The target was a toxin from a Gammaproteobacteria bacterium, possibly just one domain of the protein. Its binding site was a largely helical surface, bordered by a short strand near the N terminus. The binder was a nanobody, numbered here sequentially along the chain rather than by an antibody scheme. All structures and outcomes came from a prediction model, not from measurement, and real binding may differ.

Target sequence: MPSYRLSPEAKKELLTIHAHTQYKWGIQQAQKYIDALEKKCEQLARSPHIGRERPEIKTGYRSITEGKHVIFYRVGDSGIEILRVLHGRMDIEHRMEQL

Starting nanobody: EVQLVESGGGLVQPGGSLRLSCAASGRTSSIDFMAWFRQAPGQEREFVAGILLEGDPTLYADSVRGRFTNSRDNSKNTLYLQMNSLRAEDTAVYYCAATRPDSIFNIYRPSVYKYWGQGTLVTVSS

Here is the predicted structure of the unmutated complex.
């Protein structure tokens, strides 16, 4: 019953991560990493409050780290929305303002 | 309803090149990801390459990386697969497939794709 959906930006970011990881480490390692990201999204759908609140970005936004990436999300009416998936060393506040 | 039509298959010698095309028509606003799959006799369909319709990024199977290149024309309705340095093991029916994935985590699986073309045969042989 709990579910998540990907924003257009998150969908593109996940495909970029997949392509970069595949190019760098091959398809099997890329699949393991992408599987971990998927499992984290599923965990967030079941337990939305496990991520850190990020009110400095916007009230209601939360984040959680998986591997080298930070998953940004919010809790909506029928589940969670995955907003962005950004590398942990990026200028997160600048990138999130583009939402 | 989306229709996909592949073309460009044929017989080519090892080391040769072919360019496949996939023309998409119909309600193309209902898709945002397209991919090539191939199926050799007695084998399951396998992912070859895929791309978002906005043209970035492109994914490739390890067996074709560096030899095959996806591209699109400016119309966004035609996907190309440039196949270079062809080998006997590339012999297969090549399928174009399209979807708007609910999750991008399983795009290498044929079951994620709603729309399929009829296939075009590529034979690499002396």
């Amino acid at each position: 019953m709990p579910s998540y959906r990907l924003s257009p930006e998150a969908k593109k970011e996940l495909l970029t991560i997949h392509a970069h990881t595949q190019y760098k480490w091959g398809i099997q390692q890329a699949q393991k990493y992408i599987d971990a990201l998927e499992k984290k999204c599923e965990q967030l759908a079941r337990s939305p409050h496990i991520g850190r609140e990020r009110p400095e970005i916007k009230t209601g936004y939360r984040s959680i780290t998986e591997g080298k990436h930070v998953i940004f999300y919010r809790v909506g009416d029928s589940g969670i929305e995955i907003l962005r998936v950004l590398h942990g060393r990026m200028d997160i506040e600048h990138r999130m303002e583009q939402l | 309803e989306v229709q996909l039509v592949e073309s460009g298959g044929g017989l080519v010698q090892p080391g040769g090149s072919l360019r496949l095309s996939c023309a998409a028509s119909g309600r193309t606003s209902s898709i945002d990801f397209m991919a090539w799959f191939r199926q050799a006799p007695g084998q399951e369909r396998e992912f070859v390459a895929g791309i978002l319709l906005e043209g970035d990024p492109t994914l490739y199977a390890d067996s074709v990386r560096g030899r095959f290149t996806n591209s699109r024309d400016n119309s966004k309705n035609t996907l190309y697969l440039q196949m270079n340095s062809l080998r006997a093991e590339d012999t297969a029916v090549y399928y174009c497939a399209a979807t708007r994935p609910d999750s991008i985590f399983n795009i290498y699986r044929p079951s994620v794709y709603k729309y399929w073309g009829q296939g075009t045969l590529v034979t690499v042989s002396s």

At the start, the binder's F33, L52, P57 and L59 covered the target helix running from K12 to A19, while binder D32 formed a salt bridge with target K11. From CDR3, I104 and F105 reached a hydrophobic patch around target L14. This design was the first lead, and each step altered the current lead and was compared with it.

Step 1 combined L52W in CDR2 with Y108H in CDR3, giving a poorer predicted binder. The leucine had rested against target K12 and L15, and the tyrosine against target Q31. The model could not place the variant with confidence, so neither replacement could be singled out, and both were dropped.

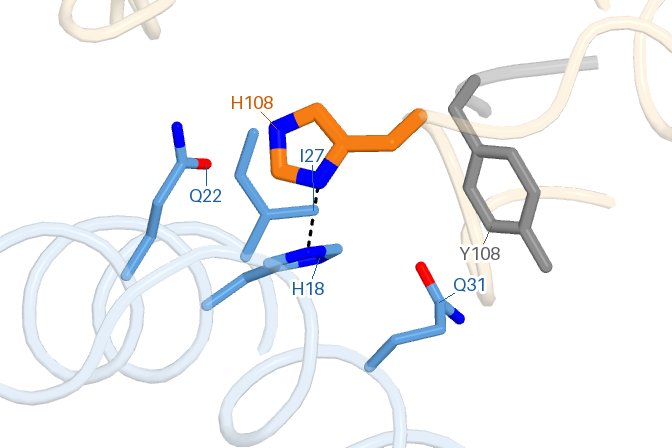
Y108H is shown near target H18, Q22, I27 and Q31, with the old side chain gray, the new one orange and target residues blue. In every panel, a dashed line is a polar contact in that particular model; some don't hold up in repeat predictions, and the text doesn't count them.

Step 2, L59F in CDR2, left predicted binding about the same. Leucine had contacted target H18 and A19, and the larger ring also reached L15 and Q22. There seemed to be room here, but no reward for filling it, and leucine stayed.

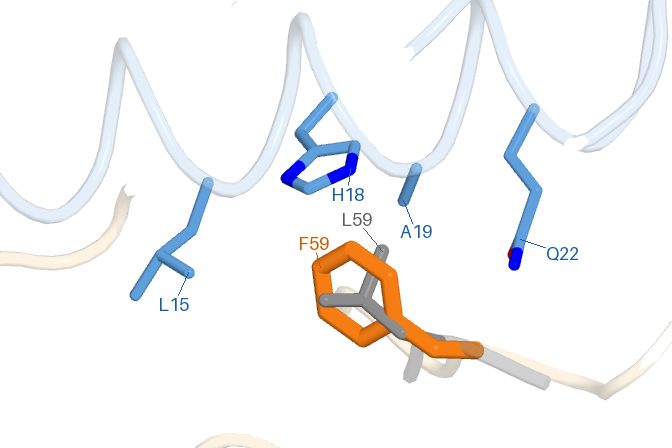
L59F is shown with target L15, H18, A19 and Q22.

In step 3, D32F in CDR1 together with L59I was expected neither to help nor to hurt. Position 32 gave up its salt bridge to target K11 and found no lasting partner, while the isoleucine added target L15 to its contacts. A new salt bridge between binder D56 and target K12 may have offset the loss. The lead was unchanged.

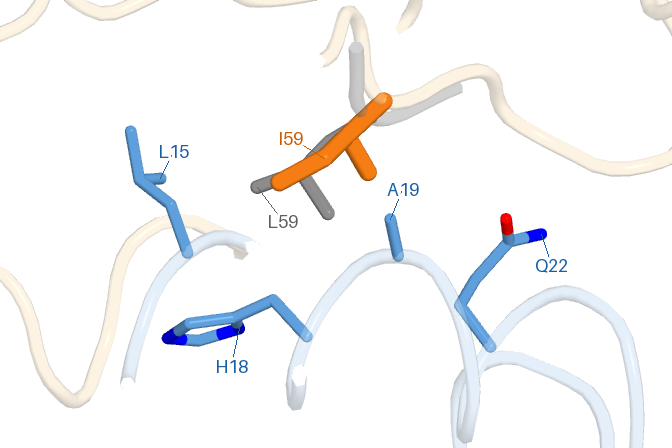
L59I is shown beside target L15, H18, A19 and Q22.

Step 4 tried D102V in CDR3, and the design was about as likely to bind, by the model. The aspartate had only grazed target L6, and the valine only grazed target Y4. A hydrophobic side chain presumably gains little when it buries so little surface. It was not kept.

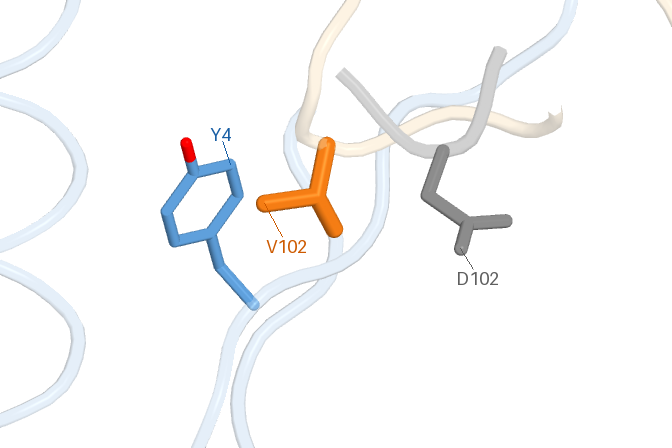
D102V is shown near target Y4.

Step 5 made L59I alone, with no real change in predicted binding, so leucine remained. Isoleucine again touched target L15, H18 and A19. Since this replacement was neutral by itself, step 3 suggested that binder D32's salt bridge was dispensable in that design.

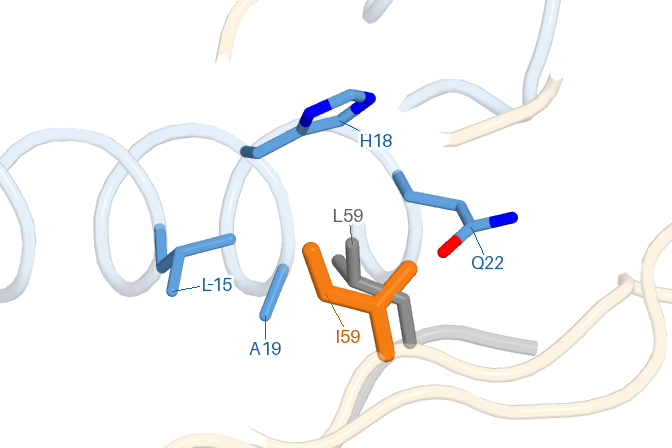
L59I is shown against target L15, H18, A19 and Q22.

With N106R in CDR3, step 6 was predicted to bind more tightly. Asparagine had scarcely reached target E38, whereas arginine lay against it and formed a salt bridge. A long, positive side chain probably suited this acidic spot. The variant became the current lead.

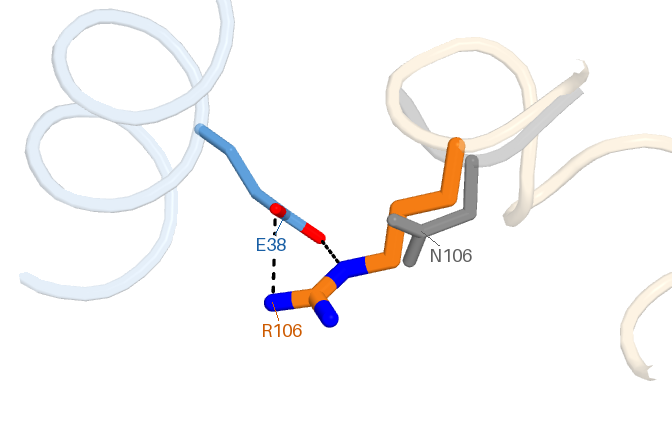
N106R is shown with target E38.

Step 7 paired L59Y with F105V in CDR3 and was far less likely to bind, by the model. Binder F105 had been nestled among target Y4, L14, I34, L37 and E38, and the variant had no reliable placement. Valine may have been too short for that patch, although the tyrosine at 59 could also have been responsible. Both were discarded.

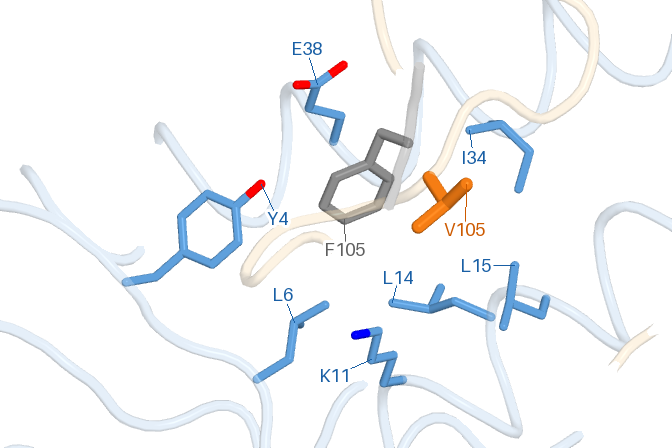
F105V is shown with target Y4, L6, K11, L14, L15, I34 and E38.

Step 8, I104V in CDR3, produced an equally good predicted binder. The smaller side chain still met target L14 and L15, trading L6 for K11. Losing one methyl group was apparently tolerable while those leucines stayed covered. The lead kept isoleucine.

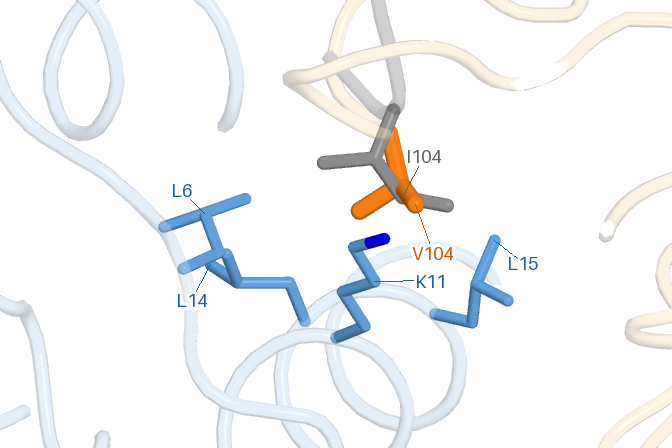
I104V is shown among target L6, K11, L14 and L15.

R106Y, in step 9, was expected to hurt. Tyrosine could hydrogen bond to target E38, but lost arginine's salt bridge and close packing. With asparagine also inferior, this suggested that positive charge mattered here, and arginine was retained.

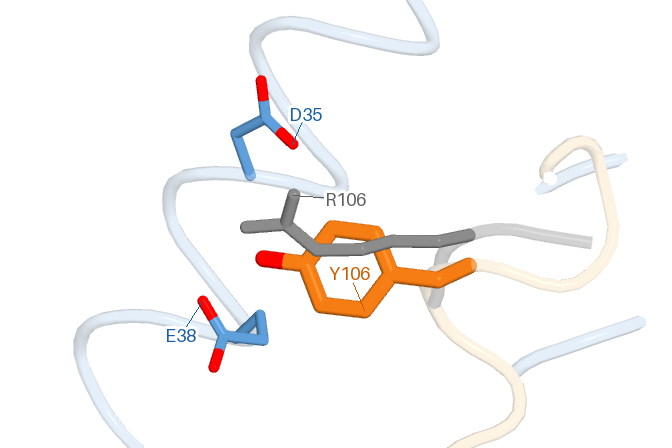
R106Y is shown near target D35 and E38.

Step 10 introduced E54Y in CDR2 and gave a better predicted binder. Glutamate had only brushed target K12, while tyrosine lay against both P8 and K12. An aromatic ring can pack on proline and on the hydrocarbon stem of lysine, which was plausibly one way to strengthen this edge of the site. This design became the current lead.

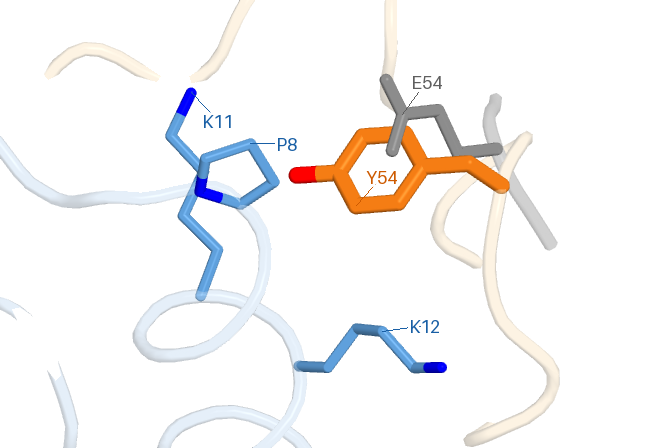
E54Y is shown with target P8, K11 and K12.

Step 11 made D102G and S103T in CDR3, leaving predicted affinity much as it was. Position 102 went from no lasting contact to a faint one with target L6 and K11, and position 103 lost its hydrogen bond to target E38. That bond did not appear essential. Neither replacement was carried forward.

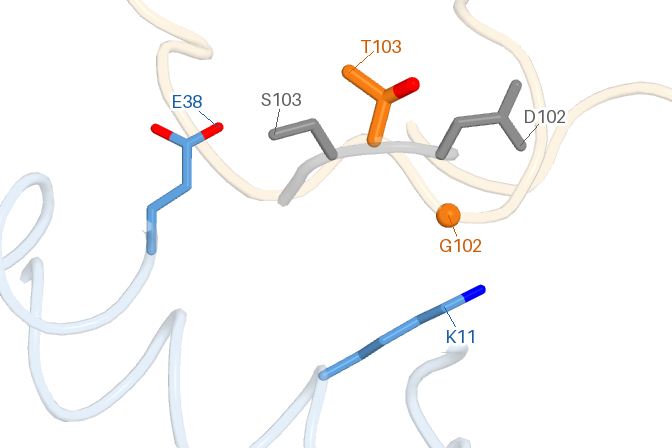
D102G and S103T are shown near target K11 and E38.

In step 12, Y54D with K114A in CDR3 was about as likely to bind as the current lead, by the model. Aspartate lost the packing on target P8 and barely met K12, and position 114 had no stable contact in either form. Elsewhere, binder D102 gained a salt bridge to target K11 and a hydrogen bond to the backbone of target L6. These may have compensated, so tyrosine was evidently not the only workable choice, though it stayed in the lead.

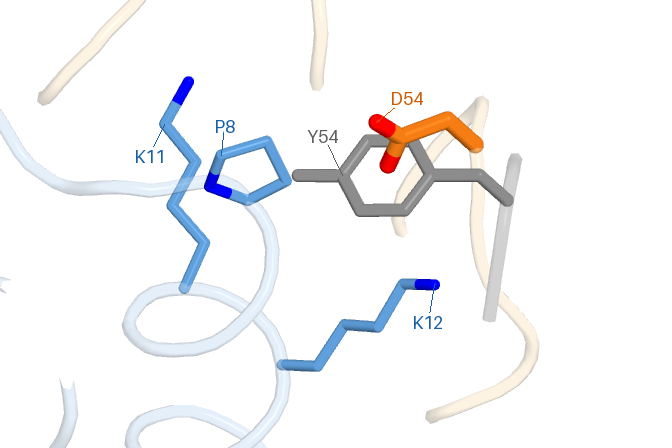
Y54D is shown with target P8, K11 and K12.

Step 13, F33Y in CDR1 plus G55Q in CDR2, was predicted to bind more weakly and was set aside. Either ring at 33 contacted target L15, but glutamine lost glycine's light touch on target K12, and neighbouring binder Y54 came away from target P8 and K12. Glycine permits backbone angles that other residues resist, so the loop may have changed shape. An effect of the added hydroxyl at 33 could not be excluded.

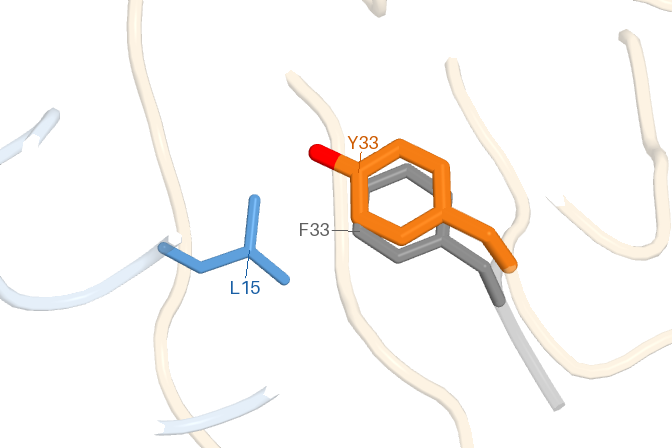
F33Y is shown beside target L15.

Step 14 combined G55Q with I104W, yielding a much poorer predicted binder. Tryptophan left target L14 for L6 and K11, and binder D32 lost its salt bridge. The glutamine only skimmed target P8 and K12, and binder Y54 again lost its packing. That repeated loss pointed toward G55Q, while the larger setback hinted that tryptophan was too bulky at 104. Neither was tested alone, and neither was kept.

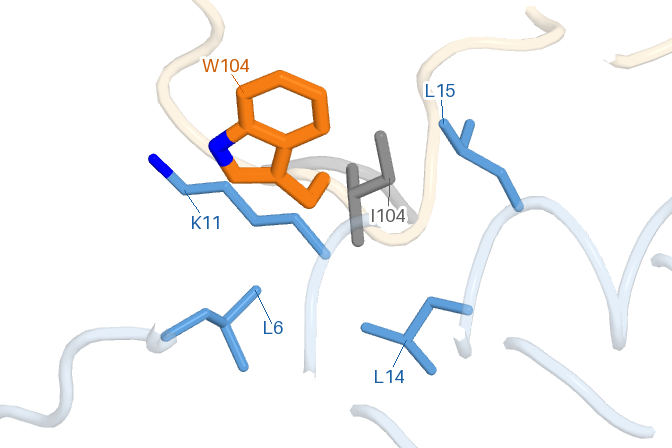
I104W is shown among target L6, K11, L14 and L15.

The pair in step 15, D56G in CDR2 and Y108M, was expected to help. Aspartate had made no consistent contact, and glycine just reached target K12, while binder Y54 gained a hydrogen bond to the backbone of target P8. At 108, tyrosine had by now settled against target H18, and methionine touched both H18 and I27. A more pliable loop, better hydrophobic contact or both could explain the gain. The pair entered the current lead.

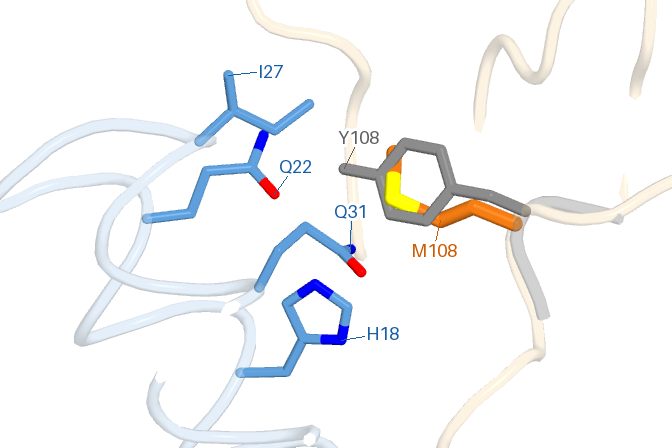
Y108M is shown with target H18, Q22, I27 and Q31.

Step 16, D32E, made no appreciable difference to predicted binding. Both acids formed the salt bridge with target K11, whose flexible side chain could probably accommodate either length. Aspartate stayed.

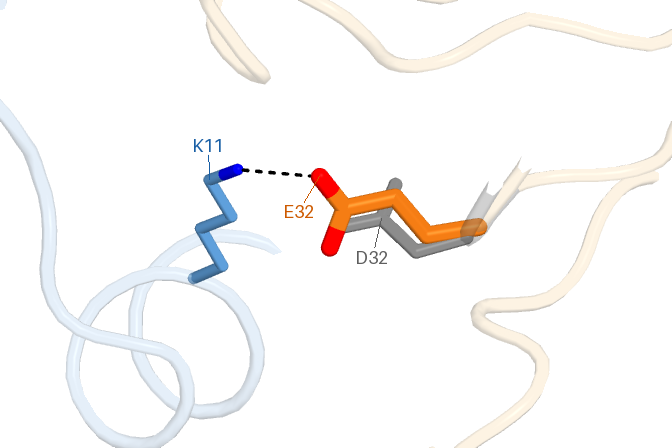
D32E is shown with target K11.

Step 17 brought F105L and M108W together, and the design was more likely to bind, by the model. Position 105 left the patch around target L14 and I34 to lie against Q31 and D35, with a backbone-mediated hydrogen bond to E38. Tryptophan kept the packing on target H18 and I27 and added a hydrogen bond to H18, as its indole NH allows. The gain came even though binder R106 lost its salt bridge and binder R100 moved close to the like-charged target K11. CDR3 seemed to have found a different fit, which could not be credited to either replacement alone. This became the current lead.

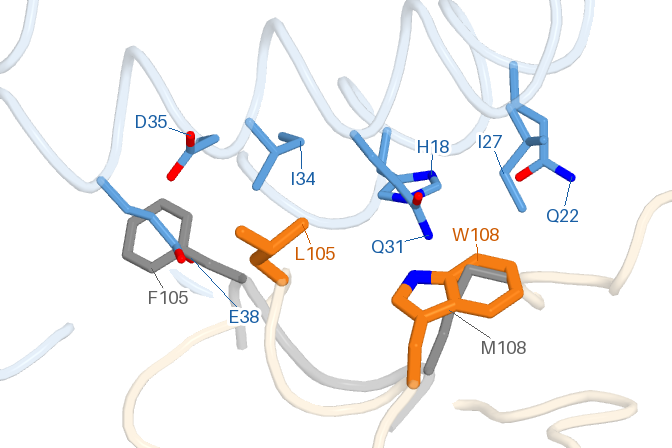
F105L and M108W are shown with target H18, Q22, I27, Q31, I34, D35 and E38.

Step 18 made G55V and L59D, which were expected to hurt severely. Glycine had lain near target K12, and leucine had covered target L15, H18 and A19, but the variant could not be positioned reliably. A charge on that largely nonpolar surface, or a branched residue in place of the loop glycine, could each have been costly. Both were dropped.

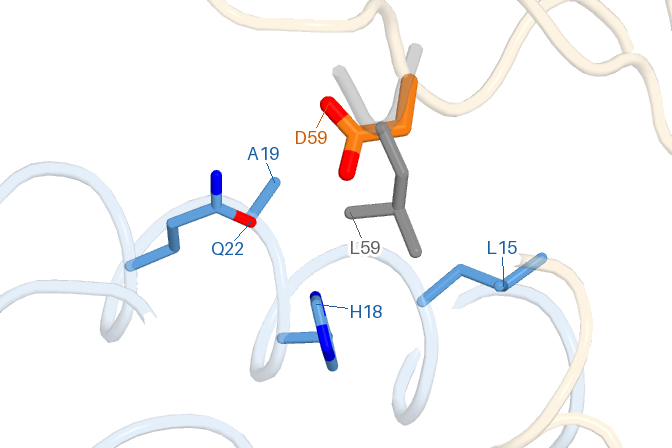
L59D is shown near target L15, H18, A19 and Q22.

The best design overall came from step 17. It carried E54Y, D56G, F105L, N106R and Y108W, had a confidently modelled interface, and was a far better predicted binder than the start.

Final nanobody: EVQLVESGGGLVQPGGSLRLSCAASGRTSSIDFMAWFRQAPGQEREFVAGILLYGGPTLYADSVRGRFTNSRDNSKNTLYLQMNSLRAEDTAVYYCAATRPDSILRIWRPSVYKYWGQGTLVTVSS

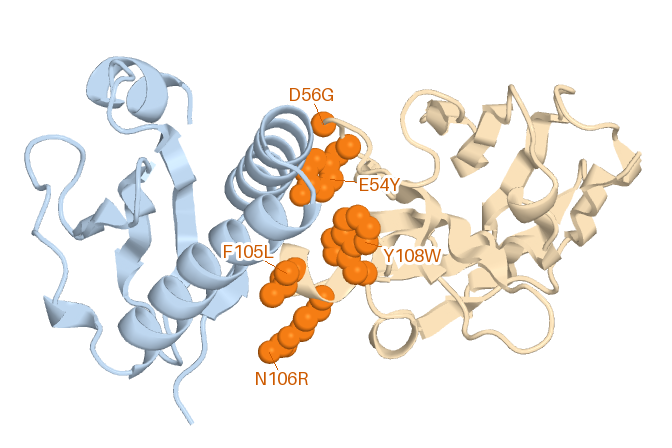
The final complex is shown with the target pale blue, the binder pale orange and the side chains that differ from the start as orange spheres.

For this target, the predictions favored a hydrophobic core over target L14, L15 and A19, supplied by binder F33, L52, P57, L59 and I104. Leucine, isoleucine or phenylalanine served at binder position 59, and isoleucine or valine at 104. Around this core, they favored tyrosine at 54 against target P8 and K12, and tryptophan at 108 against target H18 and I27, paired with leucine at 105 and with glycine at 56. Target E38 was a recurring polar partner. Arginine was the preferred residue at binder position 106, although the final model engaged E38 through hydrogen bonds from binder residues 103 to 105 instead. Either acid at 32 paired with target K11, without appearing essential.

The predictions argued against tyrosine at binder position 106. With less certainty, because these were tried only in pairs, they also disfavored replacing G55, tryptophan at 52 or 104, tyrosine at 33, aspartate or tyrosine at 59, valine at 105 and histidine at 108.